Designing a minibinder against a Balneolaceae Rrf2 family transcriptional regulator

The binder covers a mostly helical surface of this Rrf2 family regulator, where aromatic and aliphatic side chains lie among polar groups and beside the target's N-terminal loop. The structures and binding effects described here all come from computer prediction, with nothing measured.

Target sequence: MFLNQTSHYALRAMTGLVISETDEPVGSKRLAEVTSVPSHYLSKIMRKMVKAGYVESRKGHGGGFTLKVAPDKIRIIDVLNASGFDLEDQPCVFGFDSCGDDNPCALHPVWKQLKTCFTDWSHNTTLEDIRRESSKLEDVKRWVKE

Starting binder, 64 residues: SLLEKFLKALNSKGIDLLLIMFAKYVGKEILEKAESKEEAKLILYGVMNMFGDVSFEEFEKIIN

Each step edits the parent, meaning the best design so far.

Problem: What do V26A+M50K+D53E do to the starting binder?

Solution: Predicted binding is greatly reduced, and the edits are dropped. Met50, in binder helix 3, rests against target Phe2, Trp111 and Phe118 and shares a backbone hydrogen bond with Leu3. Lysine keeps only Phe2, probably because its charge suits this aromatic patch poorly. Binder Ala26 also loses target Leu114, and Glu53 loses target Met1, so the cost may be shared.

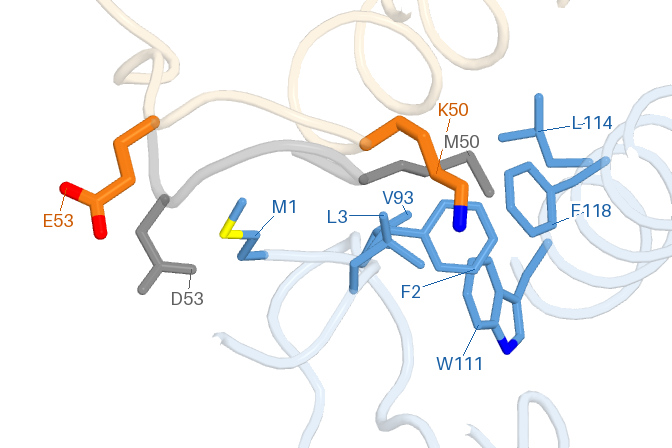
M50K+D53E near target Met1, Phe2, Trp111 and Phe118, with old side chains gray, new ones orange and target residues blue. These views use one predicted model apiece and draw its polar contacts as dashes; the text goes by what most predictions agree on, which may be fewer bonds.

Problem: How does the binder fare with F22I+D53H?

Solution: It is predicted to bind more weakly, so the parent stays. In helix 2, Phe22 spans target Cys117, Phe118 and Trp121, whereas the smaller isoleucine misses Cys117. In the binder's loop, His53 gives up aspartate's hydrogen bond to the target Met1 backbone. The salt bridge from binder Lys24 to target Glu133 also goes.

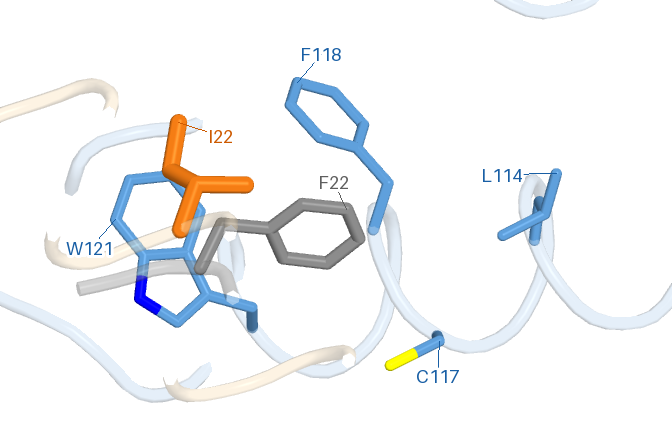
F22I beside target Cys117, Phe118 and Trp121.

Problem: What follows from N49R+G52E?

Solution: Predicted binding is improved, and both edits carry forward. Asn49 in helix 3 only grazes the target, but arginine lies against target Val93, hydrogen-bonds to its backbone and pairs backbone to backbone with Phe2. Binder position 52 hardly meets the target either way, which suggests that Arg49 matters more, though neither edit is tested alone. Binder Asp16 also gains a salt bridge to target Arg12.

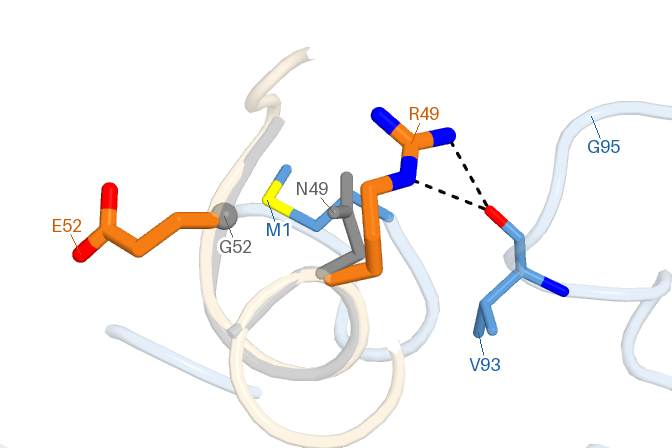
N49R+G52E near target Met1, Val93 and Gly95.

Problem: What happens with Y45D+F51Y, both in helix 3?

Solution: Predicted binding is much weaker, and the parent is kept. The short, charged Asp45 nearly loses target Phe94. Binder Phe51 sits among target Leu3, His8, Phe118 and Trp121, while tyrosine retains only Leu3, perhaps because its hydroxyl is hard to bury there. Binder Arg49 loses its hydrogen bonds too.

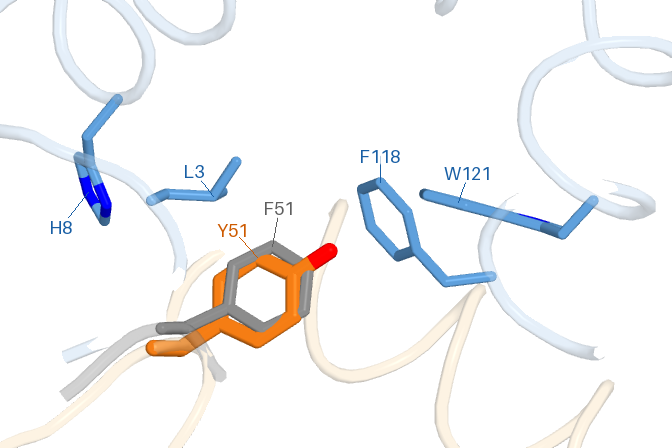
F51Y with target Leu3, His8, Phe118 and Trp121.

Problem: How does helix 2 take L17M+L18H+F22P?

Solution: The design is predicted to bind far more weakly and is set aside. Pro22 keeps target Trp121 but loses Cys117 and Phe118, and proline lacks the backbone NH that a helix uses. That makes it a likely cause, since binder Met17 still covers target Ser134 and Leu137, and binder His18 hydrogen-bonds to target His8.

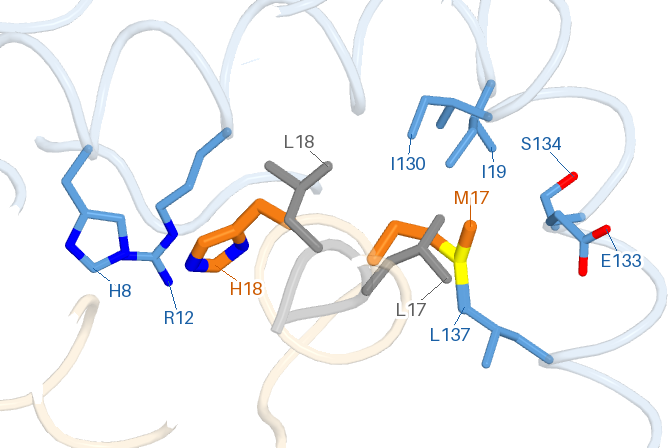
L17M+L18H near target His8, Arg12, Ile130 and Leu137.

Problem: What is the effect of E29G+E52D?

Solution: Predicted binding is essentially unchanged, and the parent remains. Both glutamates are peripheral: Glu29 in helix 2 brushes target Cys117, and Glu52 in the loop brushes target Met1. Shortening them removes little direct contact, although binder Val26 and Ile30 lose some packing.

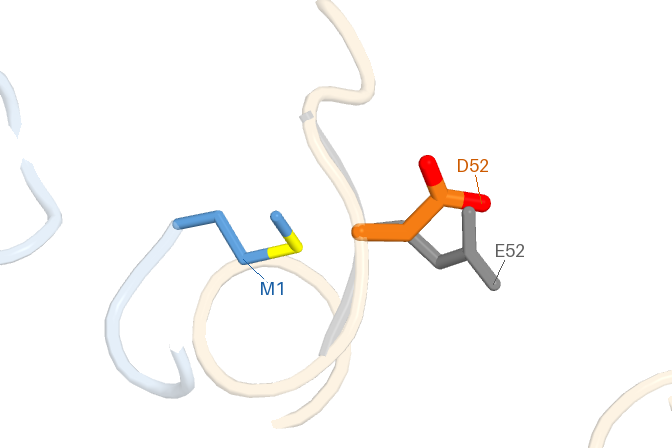
E52D beside target Met1.

Problem: Where do V26E+R49Q lead?

Solution: Predicted binding is reduced, so neither edit is kept. In helix 2, Glu26 trades valine's nonpolar contact with target Leu114 for one with Trp121, bringing a charge to an oily surface. Binder Gln49 still touches target Val93 and pairs with Phe2, but lacks the hydrogen bond to the Val93 backbone. Either change could account for the decline.

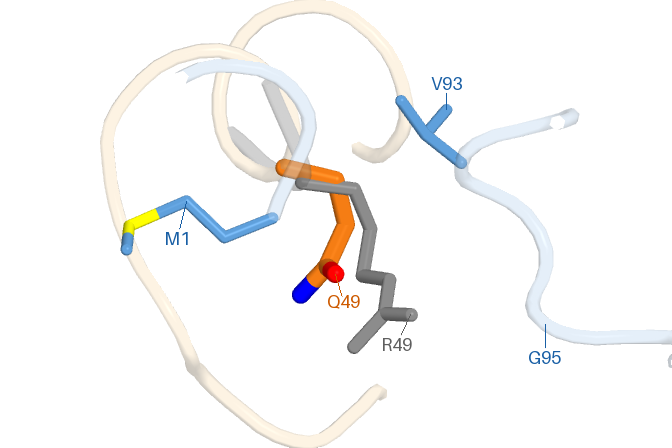
R49Q near target Met1, Val93 and Gly95.

Problem: What comes of L17Q+G46P?

Solution: Predicted binding is sharply reduced, and the parent stands. Binder Leu17 leans on target Ser134 and Leu137, which the polar glutamine only skims. Pro46 adds contact with target Phe94 and Leu114, but may strain binder helix 3. Binder Lys24 also loses its salt bridge to target Glu133.

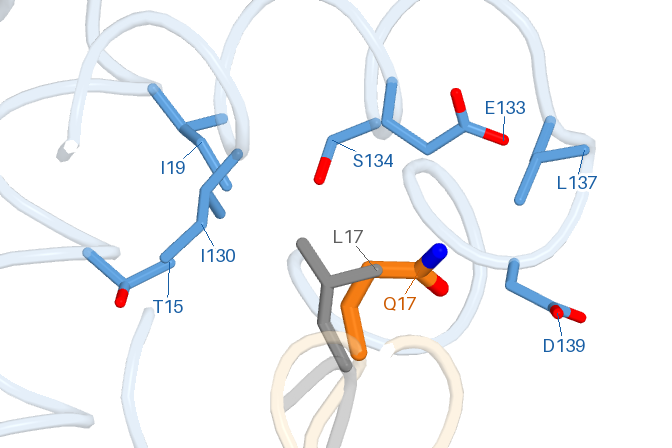
L17Q among target Glu133, Ser134, Leu137 and Asp139.

Problem: How do D16E+L18I+L42I compare with the parent?

Solution: Predicted binding is about the same, and the edits are left behind. The longer Glu16, in a binder loop, loses the hydrogen bond to target His8 and the salt bridge to Arg12. Ile18 keeps leucine's partners, while Ile42 in helix 3 adds target Phe94 and Val110 to its Leu107 contact, possibly offsetting the loss.

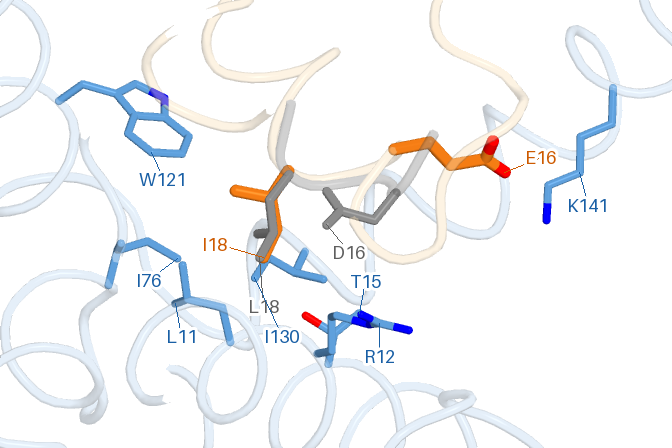
D16E+L18I near target Leu11, Arg12, Trp121 and Ile130.

Problem: What results from Y25E+E29A+F51V?

Solution: The variant is predicted to bind more weakly and is discarded. Val51 appears too short to reach target Leu3, His8, Phe118 and Trp121, all of which phenylalanine touches. In helix 2, Glu25 keeps target Trp121 but loses Cys117, while Ala29 gives up only a faint contact. Removing the aromatic rings is the likelier cost.

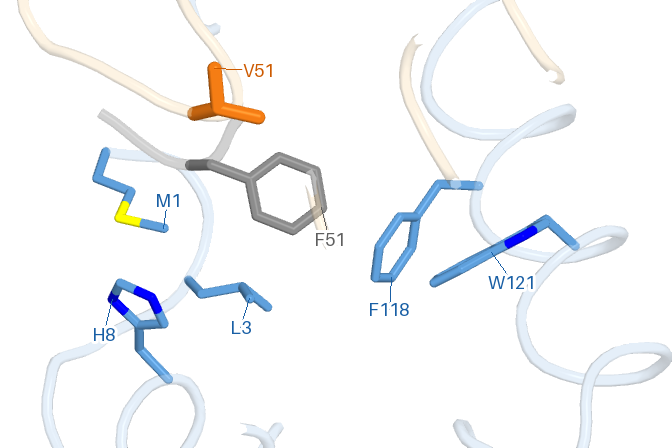
F51V with target Met1, Leu3, His8, Phe118 and Trp121.

Problem: What about N11S+F51M?

Solution: Predicted binding holds roughly steady, and the parent is retained. Binder position 11, in helix 1, has no lasting contact with either side chain. Met51 touches target Trp121 and hydrogen-bonds through its backbone to His8. A long, flexible, nonpolar side chain seems able to stand in for the ring.

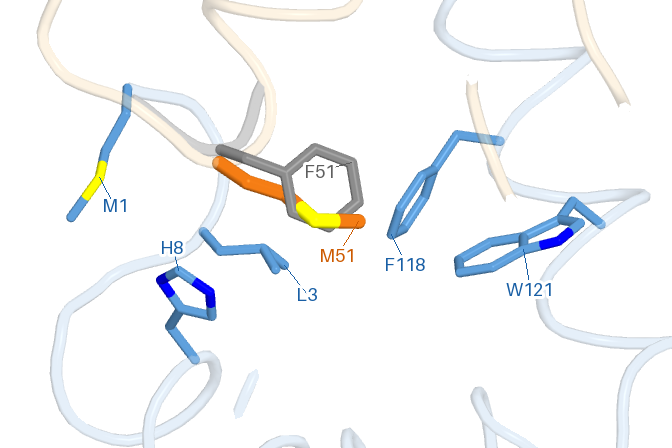
F51M with target Leu3, His8, Phe118 and Trp121.

Problem: How does the design respond to N11K+I20F?

Solution: It is predicted to bind more tightly and becomes the parent. In helix 2, Phe20 settles on target Leu137, which isoleucine scarcely reaches, and binder Lys11 comes just within range of target Leu137 and Asp139. The larger ring plausibly buries more nonpolar surface, and the lysine may benefit from the nearby negative charge, but their shares cannot be separated.

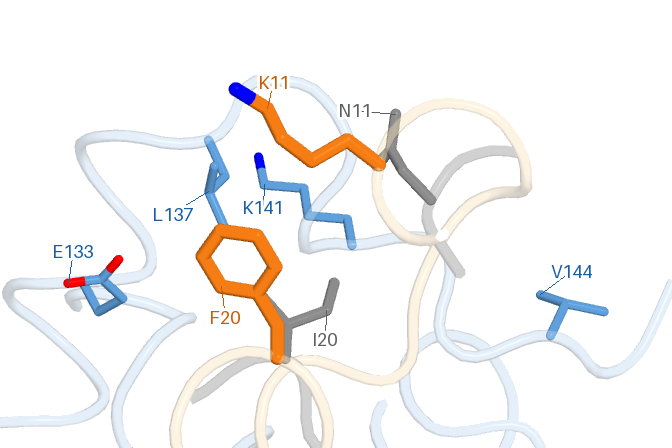
N11K+I20F near target Glu133, Leu137, Lys141 and Val144.

Problem: What do F22L+Y45L bring?

Solution: Predicted binding is effectively unchanged, so the parent keeps its rings. Binder Leu22 holds target Phe118 and Trp121, and Leu45 still meets target Phe94. Leucine at position 22 has the same partners as the earlier isoleucine, so those contacts do not explain the differing outcomes. Leucine's greater ease in a helix, or the other sequence differences, might.

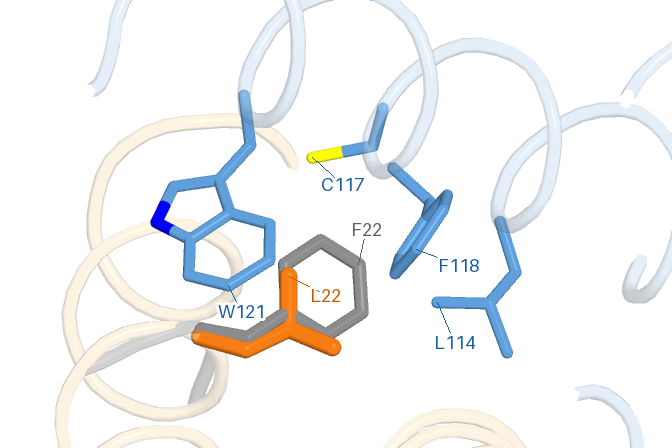
F22L beside target Cys117, Phe118 and Trp121.

Problem: What happens when helix 2 receives L17I+L18H+M21N?

Solution: Predicted binding is stronger, and all three edits enter the parent. Ile17 nestles against target Ile130, Glu133, Ser134 and Trp143. His18 leaves target Trp121 but keeps Leu11 and Ile130, reaches Arg12 and hydrogen-bonds to Thr15. Asn21 adds hydrogen bonds to target Trp121 and Glu133. These polar side chains probably fit because each finds a partner. L18H also appears in the earlier step with F22P, which shows how little a combined result says about any one edit.

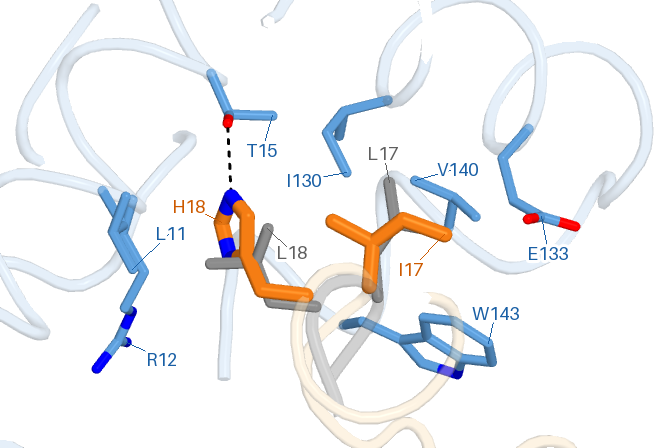
L17I+L18H among target Leu11, Thr15, Ile130 and Trp143.

Problem: How do L10I+F22Y turn out?

Solution: Predicted binding stays level, and the edits are not adopted. Tyr22 preserves the ring's contacts with target Cys117, Phe118 and Trp121 and adds a hydrogen bond to the Leu114 backbone, which may only repay the cost of taking the hydroxyl out of water. Position 10, in binder helix 1, remains at the fringe of target Trp143.

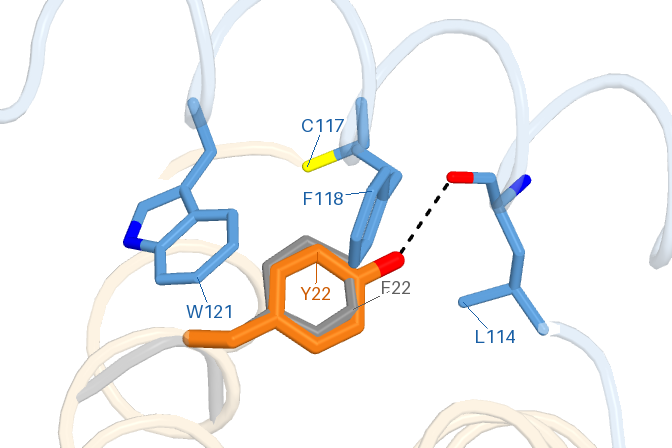
F22Y beside target Leu114, Cys117, Phe118 and Trp121.

Problem: What is the outcome of L10I+F20Y?

Solution: Predicted binding is much the same, leaving the parent in place. Binder Tyr20 keeps target Glu133 and Leu137 but loses Trp143, and binder Ile10 has no stable contact. The ring's touch on Trp143 therefore seems dispensable.

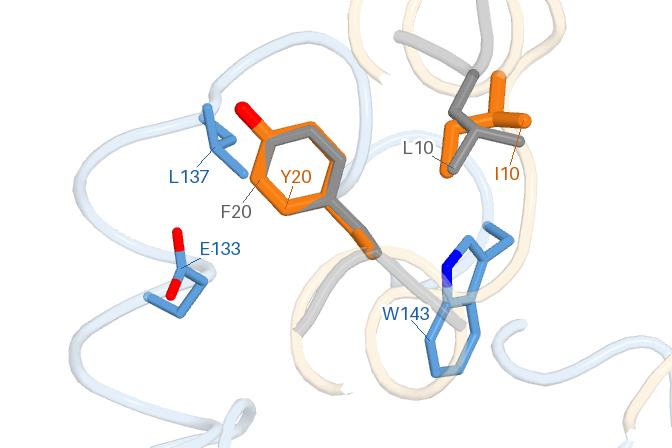
L10I+F20Y near target Glu133, Leu137 and Trp143.

The best design overall carries N11K+L17I+L18H+I20F+M21N+N49R+G52E. It is predicted to bind far more tightly than the starting binder, and its interface is modelled with confidence.

Final sequence: SLLEKFLKALKSKGIDIHLFNFAKYVGKEILEKAESKEEAKLILYGVMRMFEDVSFEEFEKIIN

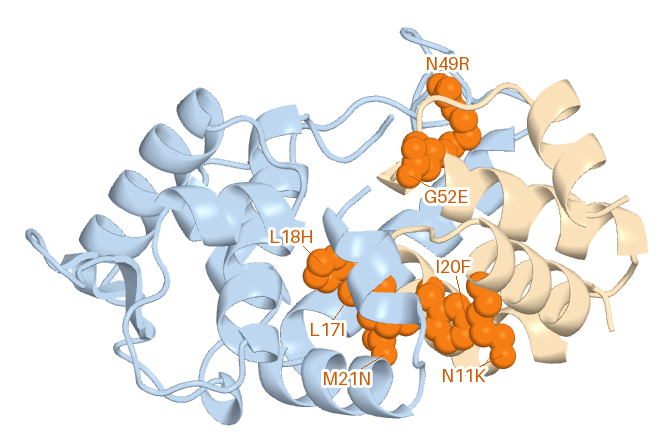
The whole final complex, with the target pale blue, the binder pale orange and side chains that differ from the start as orange spheres.

Against this target, the predictions favor a nonpolar centre built from binder helices 2 and 3, although every preference is inferred from combined edits. Binder Phe22, Tyr25, Met50 and Phe51 cover the area around target Phe118 and Trp121, and Tyr45 covers target Phe94. Leucine or tyrosine is tolerated at binder position 22, leucine at 45 and methionine at 51. Toward the target's C-terminus, a nonpolar residue at binder position 17 and an aromatic ring at 20 are favored.

Around that centre, the predictions favor polar groups with definite partners: binder His18 with target Thr15, Asn21 with target Trp121 and Glu133, Lys24 with target Glu133, and Arg49 with the target Val93 backbone. They disfavor designs with proline in the contacting helices, charge at binder positions 25, 26, 45 or 50, glutamine at 17, or valine or tyrosine at 51.